Target, the addiction module toxin RelE from Pseudomonadota: MARVEWTKHALKQLKSIPGNYRKAISEKISMLQRYPALVANLDIKKMAGGEGEFRMRVGDYRVIYRIENGEPVVITIQRIARRTSTTY

Starting binder, a nanobody numbered sequentially along its chain: EVQLVESGGGLVQPGGSLRLSCTASGMISEILYMGWYRQAPGNQRELAATISNKGRPYYADSVKGRFTISRDKNTVYLQMNSLKPEDTAVYYCHLLFTDRDNHVKAYWGQGTQVTVSS

The site spans RelE's Tyr35–Ala40 stretch, a strand containing Ile44–Lys46, nearby Phe54 and the Asn69–Glu71 loop. The binder's CDR3 runs alongside the strand, CDR1 meets Tyr35, Lys46, Phe54 and Asn69, and CDR2 faces the Asn69 loop. All structures and binding outcomes here are computed, and none has been measured in an assay. Each round makes replacements in the incumbent, the best design so far.

## Round 1: H94Y and V104I

The predicted effect of H94Y with V104I on binding, judged against the incumbent, is a reduction. Binder His94 rests against RelE Pro36. Binder Val104 nestles among RelE Val39, Ile44, Lys45 and Phe54 and forms a backbone hydrogen bond with Ile44. Both replacements add bulk, so crowding is plausible, but the variant has no reliable pose and neither can be singled out.

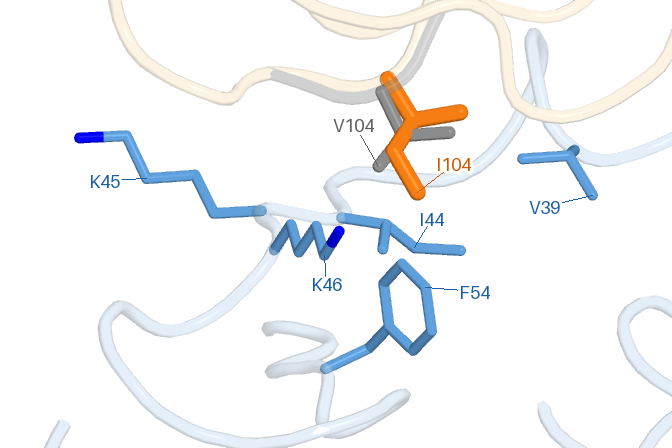
V104I near RelE Val39, Ile44, Lys45 and Phe54, with the old side chain gray, the new one orange and target residues blue. Dashes in these pictures mark polar contacts in a single prediction; the text counts only contacts that most of the models share.

## Round 2: V104Y

The complex bearing V104Y is predicted to be much looser than the incumbent's. Its geometry is uncertain, but a tyrosine ring is probably too large for the space valine fills between RelE Ile44 and Phe54.

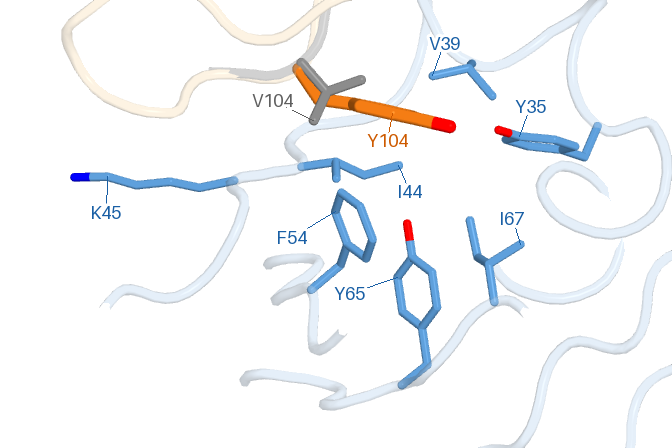
V104Y with RelE Tyr35, Val39, Ile44 and Phe54.

## Round 3: V104D

Predicted affinity for V104D is severely compromised, and no dependable pose emerges. Aspartate is close to valine in size, but would put a charge into largely nonpolar surroundings. The nearby RelE lysines apparently do not compensate.

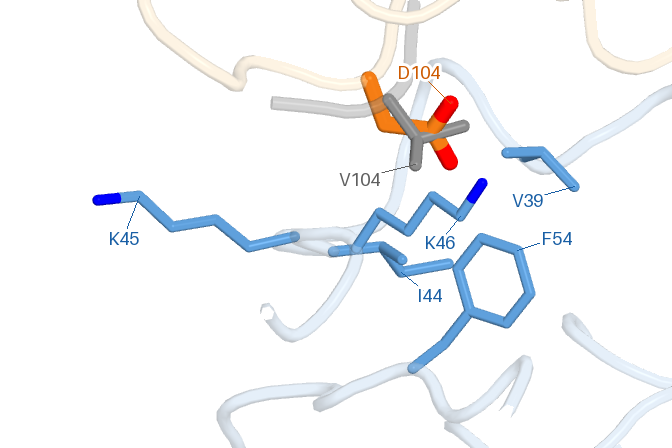
V104D laid onto the earlier design's pose, near RelE Ile44, Lys45, Lys46 and Phe54.

## Round 4: V104P

With V104P, the binder is expected to fall far short of the incumbent. Proline is nonpolar, but lacks an amide hydrogen and suits strands poorly. It probably disrupts the backbone pairing with RelE Ile44, though the model cannot place this variant with confidence.

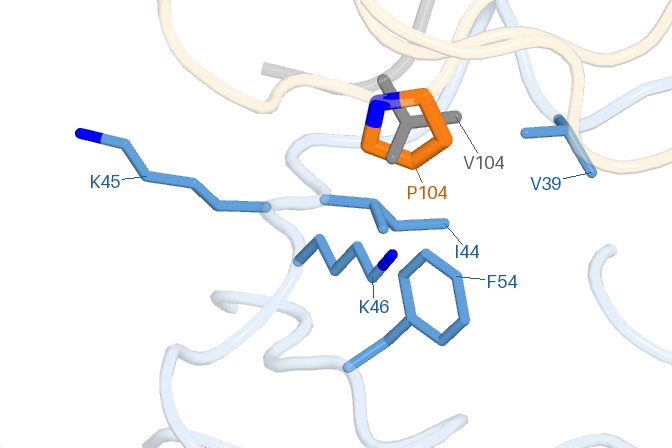
V104P beside RelE Val39, Ile44, Lys45 and Phe54.

## Round 5: E30M and Y33P

Together, E30M and Y33P reduce predicted binding. Methionine cannot keep binder Glu30's salt bridge to RelE Lys46. Proline removes the ring of binder Tyr33, which touches RelE Tyr35 and hydrogen-bonds to Asn69, and may also distort CDR1. The pose is uncertain, and either change could be responsible.

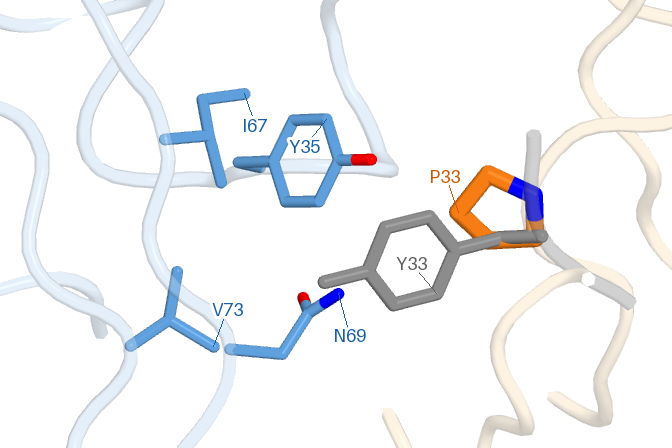
Y33P near RelE Tyr35, Ile67, Asn69 and Val73.

## Round 6: L32V and Y33S

The complex with L32V and Y33S is predicted to be looser. Binder Leu32 leans on RelE Phe54, which a shorter valine may not reach, while serine offers much less surface than Tyr33. Shrinking both neighbours could leave CDR1 poorly supported, but there is no trustworthy pose to check.

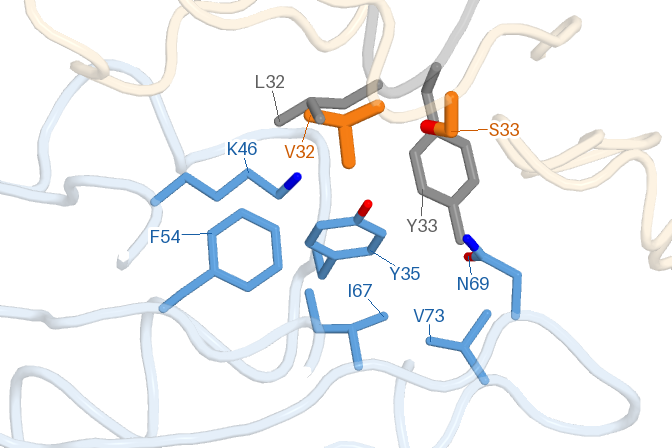
L32V and Y33S with RelE Tyr35, Phe54 and Asn69.

## Round 7: L32Y and R56N

Predicted affinity for L32Y with R56N is badly compromised. Tyrosine may crowd RelE Phe54, and asparagine lacks the length with which binder Arg56 lies along RelE Asn69 and Gly70. The binding mode is unresolved, and the two effects cannot be separated.

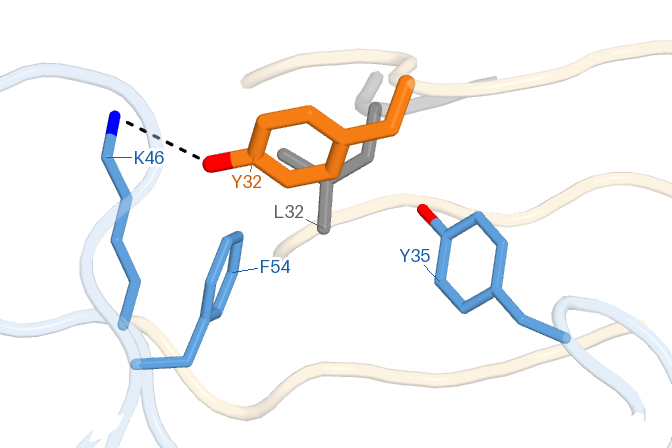
L32Y near RelE Tyr35, Lys46 and Phe54.

## Round 8: D101E

With D101E, the binder is expected to track the incumbent closely. Both acids only graze RelE Lys45, so an extra methylene at this peripheral position seems to matter little. The starting design remains the incumbent.

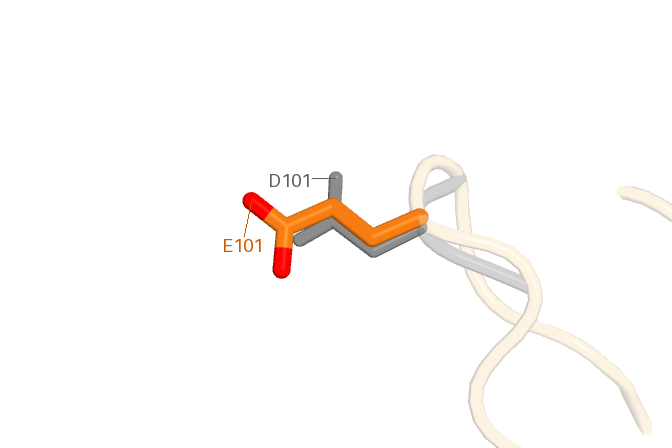
D101E, with no target residue close enough to be drawn.

## Round 9: A106M

The effect of A106M on predicted binding is a reduction. Binder Ala106 sits against RelE Ala40. A larger nonpolar side chain may find no suitable space there, although the uncertain pose leaves the cause open.

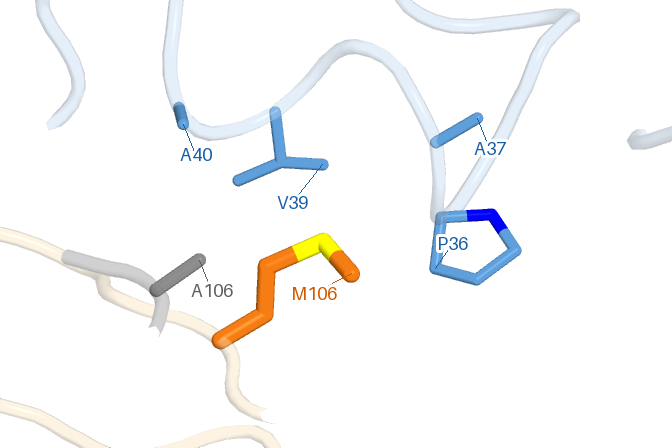
A106M near RelE Pro36, Ala37, Val39 and Ala40.

## Round 10: Y58K and L96M

The complex with Y58K and L96M is predicted to be about as tight as the incumbent's. Methionine keeps binder Leu96's contacts with RelE Tyr35, Pro36 and Val39, as suits a flexible nonpolar substitute. Binder Tyr58 merely brushes RelE Met1, and lysine finds no lasting partner. Neither replacement is kept.

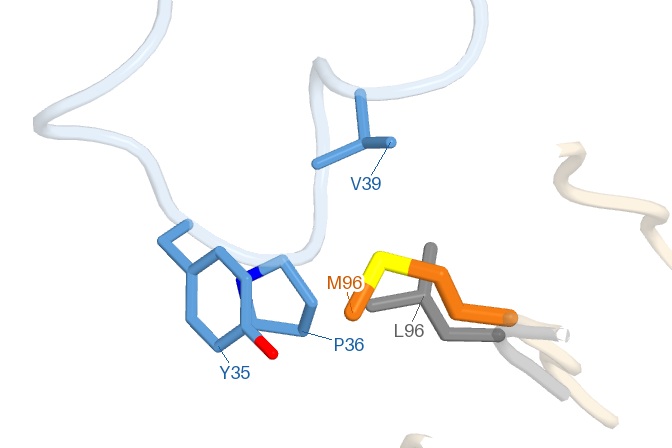
L96M with RelE Tyr35, Pro36 and Val39.

## Round 11: Y58L and H103Q

Predicted affinity for Y58L with H103Q is improved. Binder His103 rests on RelE Lys45, whereas glutamine hydrogen-bonds to Asp43 and the backbone of Ile44. Its flexible amide seems well suited to this polar strand edge. Leu58 only skims RelE Gly70 and Glu71, making glutamine the likelier contributor, though it is not tested alone. Both replacements enter the incumbent.

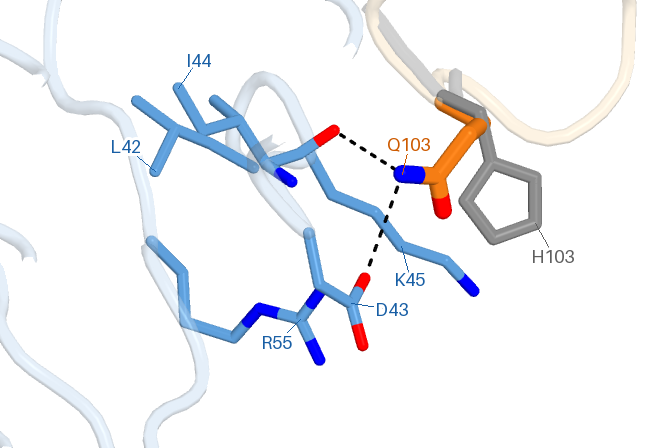
H103Q beside RelE Asp43, Ile44 and Lys45.

## Round 12: A106E

With A106E, the binder is expected to outbind the incumbent by a wide margin. In place of alanine's contact with RelE Ala40, glutamate lies against Leu38 and hydrogen-bonds to its backbone. A carboxylate can accept a bond from a backbone amide, which may explain why it helps where methionine does not.

The surroundings adjust too. Binder Tyr37 gains a hydrogen bond to the backbone of RelE Ala37, Leu96 settles against RelE Pro36 and Leu38, and both Leu96 and Val104 leave RelE Val39. A106E is carried forward.

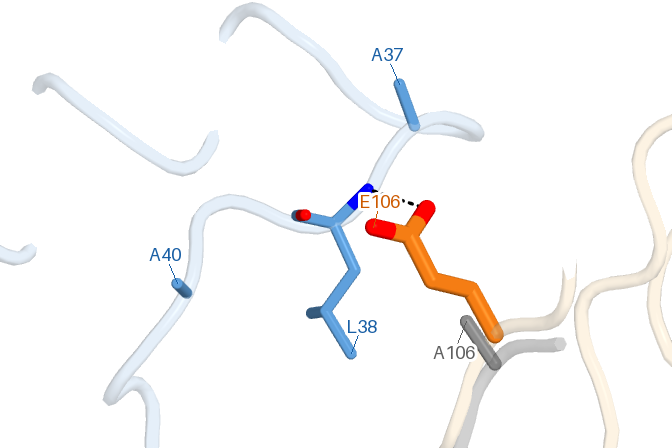
A106E with RelE Ala37, Leu38 and Ala40.

## Round 13: Y33F and V104A

Y33F with V104A causes a large reduction in predicted binding. Phenylalanine keeps the ring's contacts with RelE Tyr35, Pro36 and Asn69 but loses the hydrogen bond to Asn69. Alanine retains its contact and backbone bond with RelE Ile44 but no longer reaches Lys45 or Phe54. An underfilled space at 104 would fit that position's earlier sensitivity, though both changes may contribute.

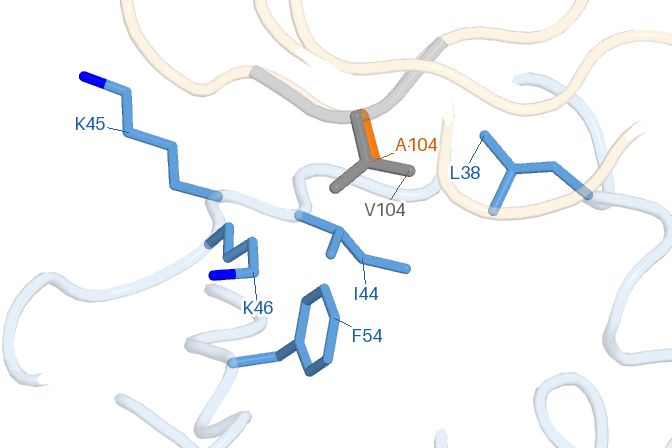
V104A near RelE Ile44, Lys45 and Phe54.

## Round 14: Y33N and K105Y

The complex with Y33N and K105Y is predicted to be tighter. Asparagine keeps only the contact with RelE Pro36, giving up Tyr35 and Asn69, while position 105 just grazes Leu38 before and after. Elsewhere, binder Glu30, Thr50 and Ser52 gain contacts with RelE Lys46, Pro36 and Asn69, respectively, while Leu96 leaves Pro36 and Thr98 leaves Lys46.

These exchanges do not clearly explain the gain. They do show that Tyr33's hydrogen bond is dispensable here, which points toward V104A as the main cost in round 13. Both replacements join the incumbent.

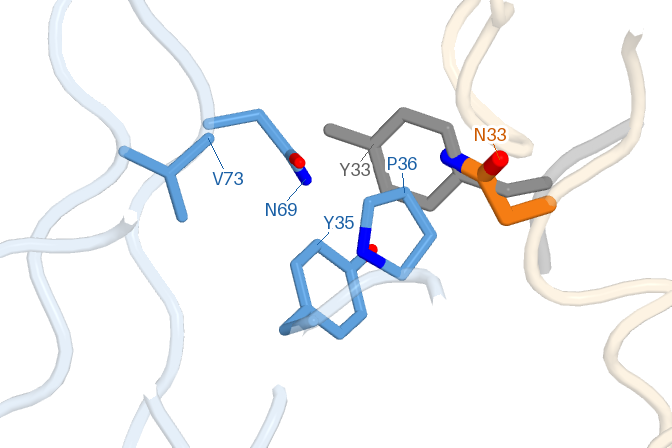
Y33N with RelE Tyr35, Pro36 and Asn69.

## Round 15: N33W and E106F

Predicted affinity for N33W with E106F is severely compromised, and the pose is unreliable. Phenylalanine cannot reproduce glutamate's side-chain bond to the backbone of RelE Leu38, and tryptophan may be too bulky beside Pro36. Either could account for the drop.

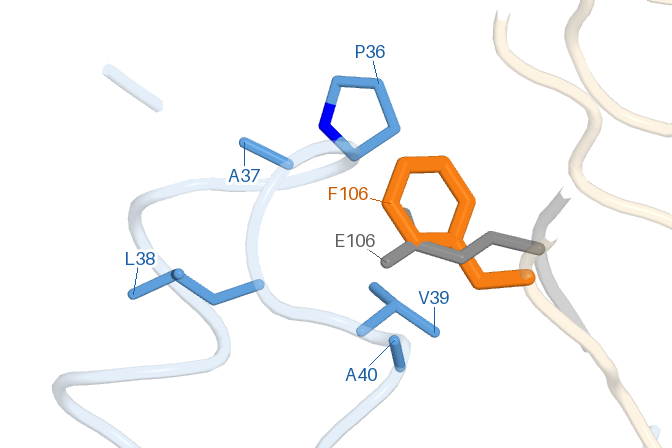
E106F near RelE Pro36, Ala37, Leu38 and Ala40.

## Round 16: S52Q and R56Q

With S52Q and R56Q, the binder is expected to underperform the incumbent. Gln52 touches RelE Asn69 as serine does, but Gln56 loses arginine's hold on Asn69 and Gly70. A new contact between binder Leu58 and RelE Glu71 apparently does not make up for it. As in round 7, arginine's reach may matter, but it is never replaced alone.

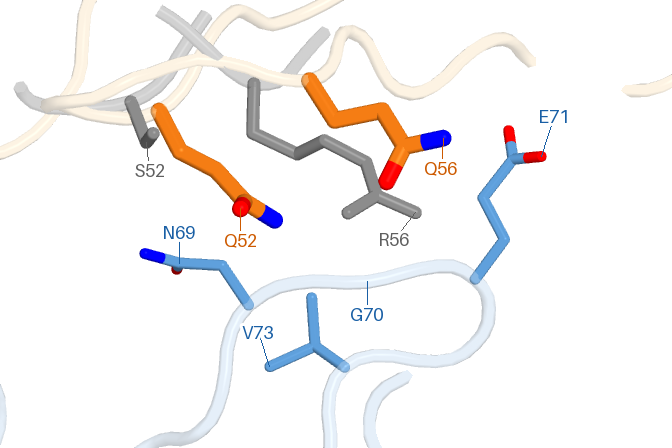
S52Q and R56Q beside RelE Asn69, Gly70 and Glu71.

## Round 17: Y59W and Y105L

The predicted effect of Y59W with Y105L is neutral. Binder positions 59 and 105 stay at the fringe, brushing RelE Glu71 and Leu38, respectively. Binder Leu58 gains a contact with RelE Val73, and Asn102 loses its packing against Lys46. An aromatic ring at 105 thus seems unnecessary, and the incumbent stands.

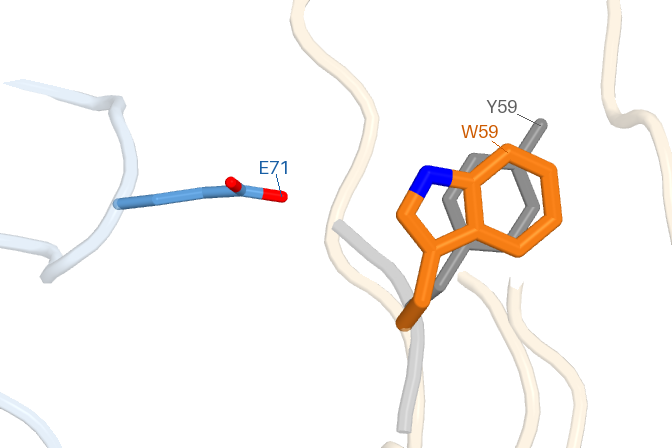
Y59W near RelE Glu71.

## The resulting design

The best design comes from round 14 and carries Y33N, Y58L, H103Q, K105Y and A106E. It has a confidently modelled interface and is predicted to bind far better than the starting nanobody.

Final sequence: EVQLVESGGGLVQPGGSLRLSCTASGMISEILNMGWYRQAPGNQRELAATISNKGRPLYADSVKGRFTISRDKNTVYLQMNSLKPEDTAVYYCHLLFTDRDNQVYEYWGQGTQVTVSS

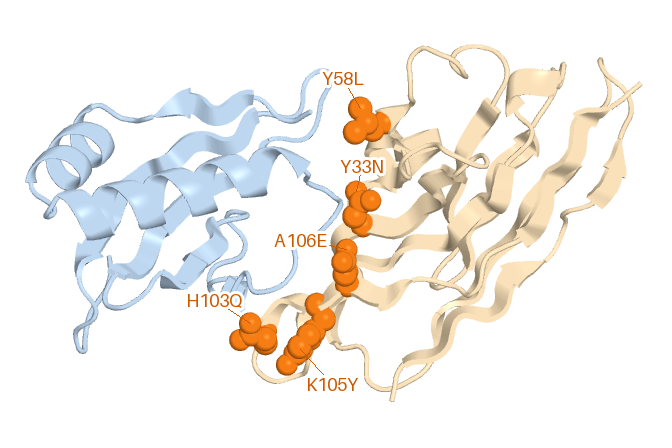
The final complex, with RelE pale blue, the binder pale orange and side chains that differ from the start shown as orange spheres.

The predictions favor a CDR3 paired with RelE's strand, through backbone bonds from binder Asn102 to Lys46 and from Val104 to Ile44. Position 104 suits a compact, branched, nonpolar side chain. Tyrosine, aspartate and proline each fare far worse than valine, and isoleucine and alanine appear only in losing pairs.

Polar side chains that reach the target's backbone are also favored. Glutamate at binder position 106, bonding to RelE Leu38, is the one large gain traced to a single replacement, and bulky nonpolar residues there are best avoided. Glutamine at 103, bonding to Asp43 and Ile44, has support as part of a pair.

Around this core, the modelled interface keeps medium-sized nonpolar residues at binder positions 32 and 96, facing RelE Phe54 and Tyr35, and surrounds Pro36 with Asn33, Leu47, Thr50 and His94. Binder Tyr37 bonds to the backbone of Ala37, Arg56 lies along the Asn69 loop, and Glu30 and Lys64 form salt bridges with RelE Lys46 and Glu71. These are sensible to preserve, though none is tested alone. Binder positions 58, 59, 101 and 105 make little contact and appear the most open to change.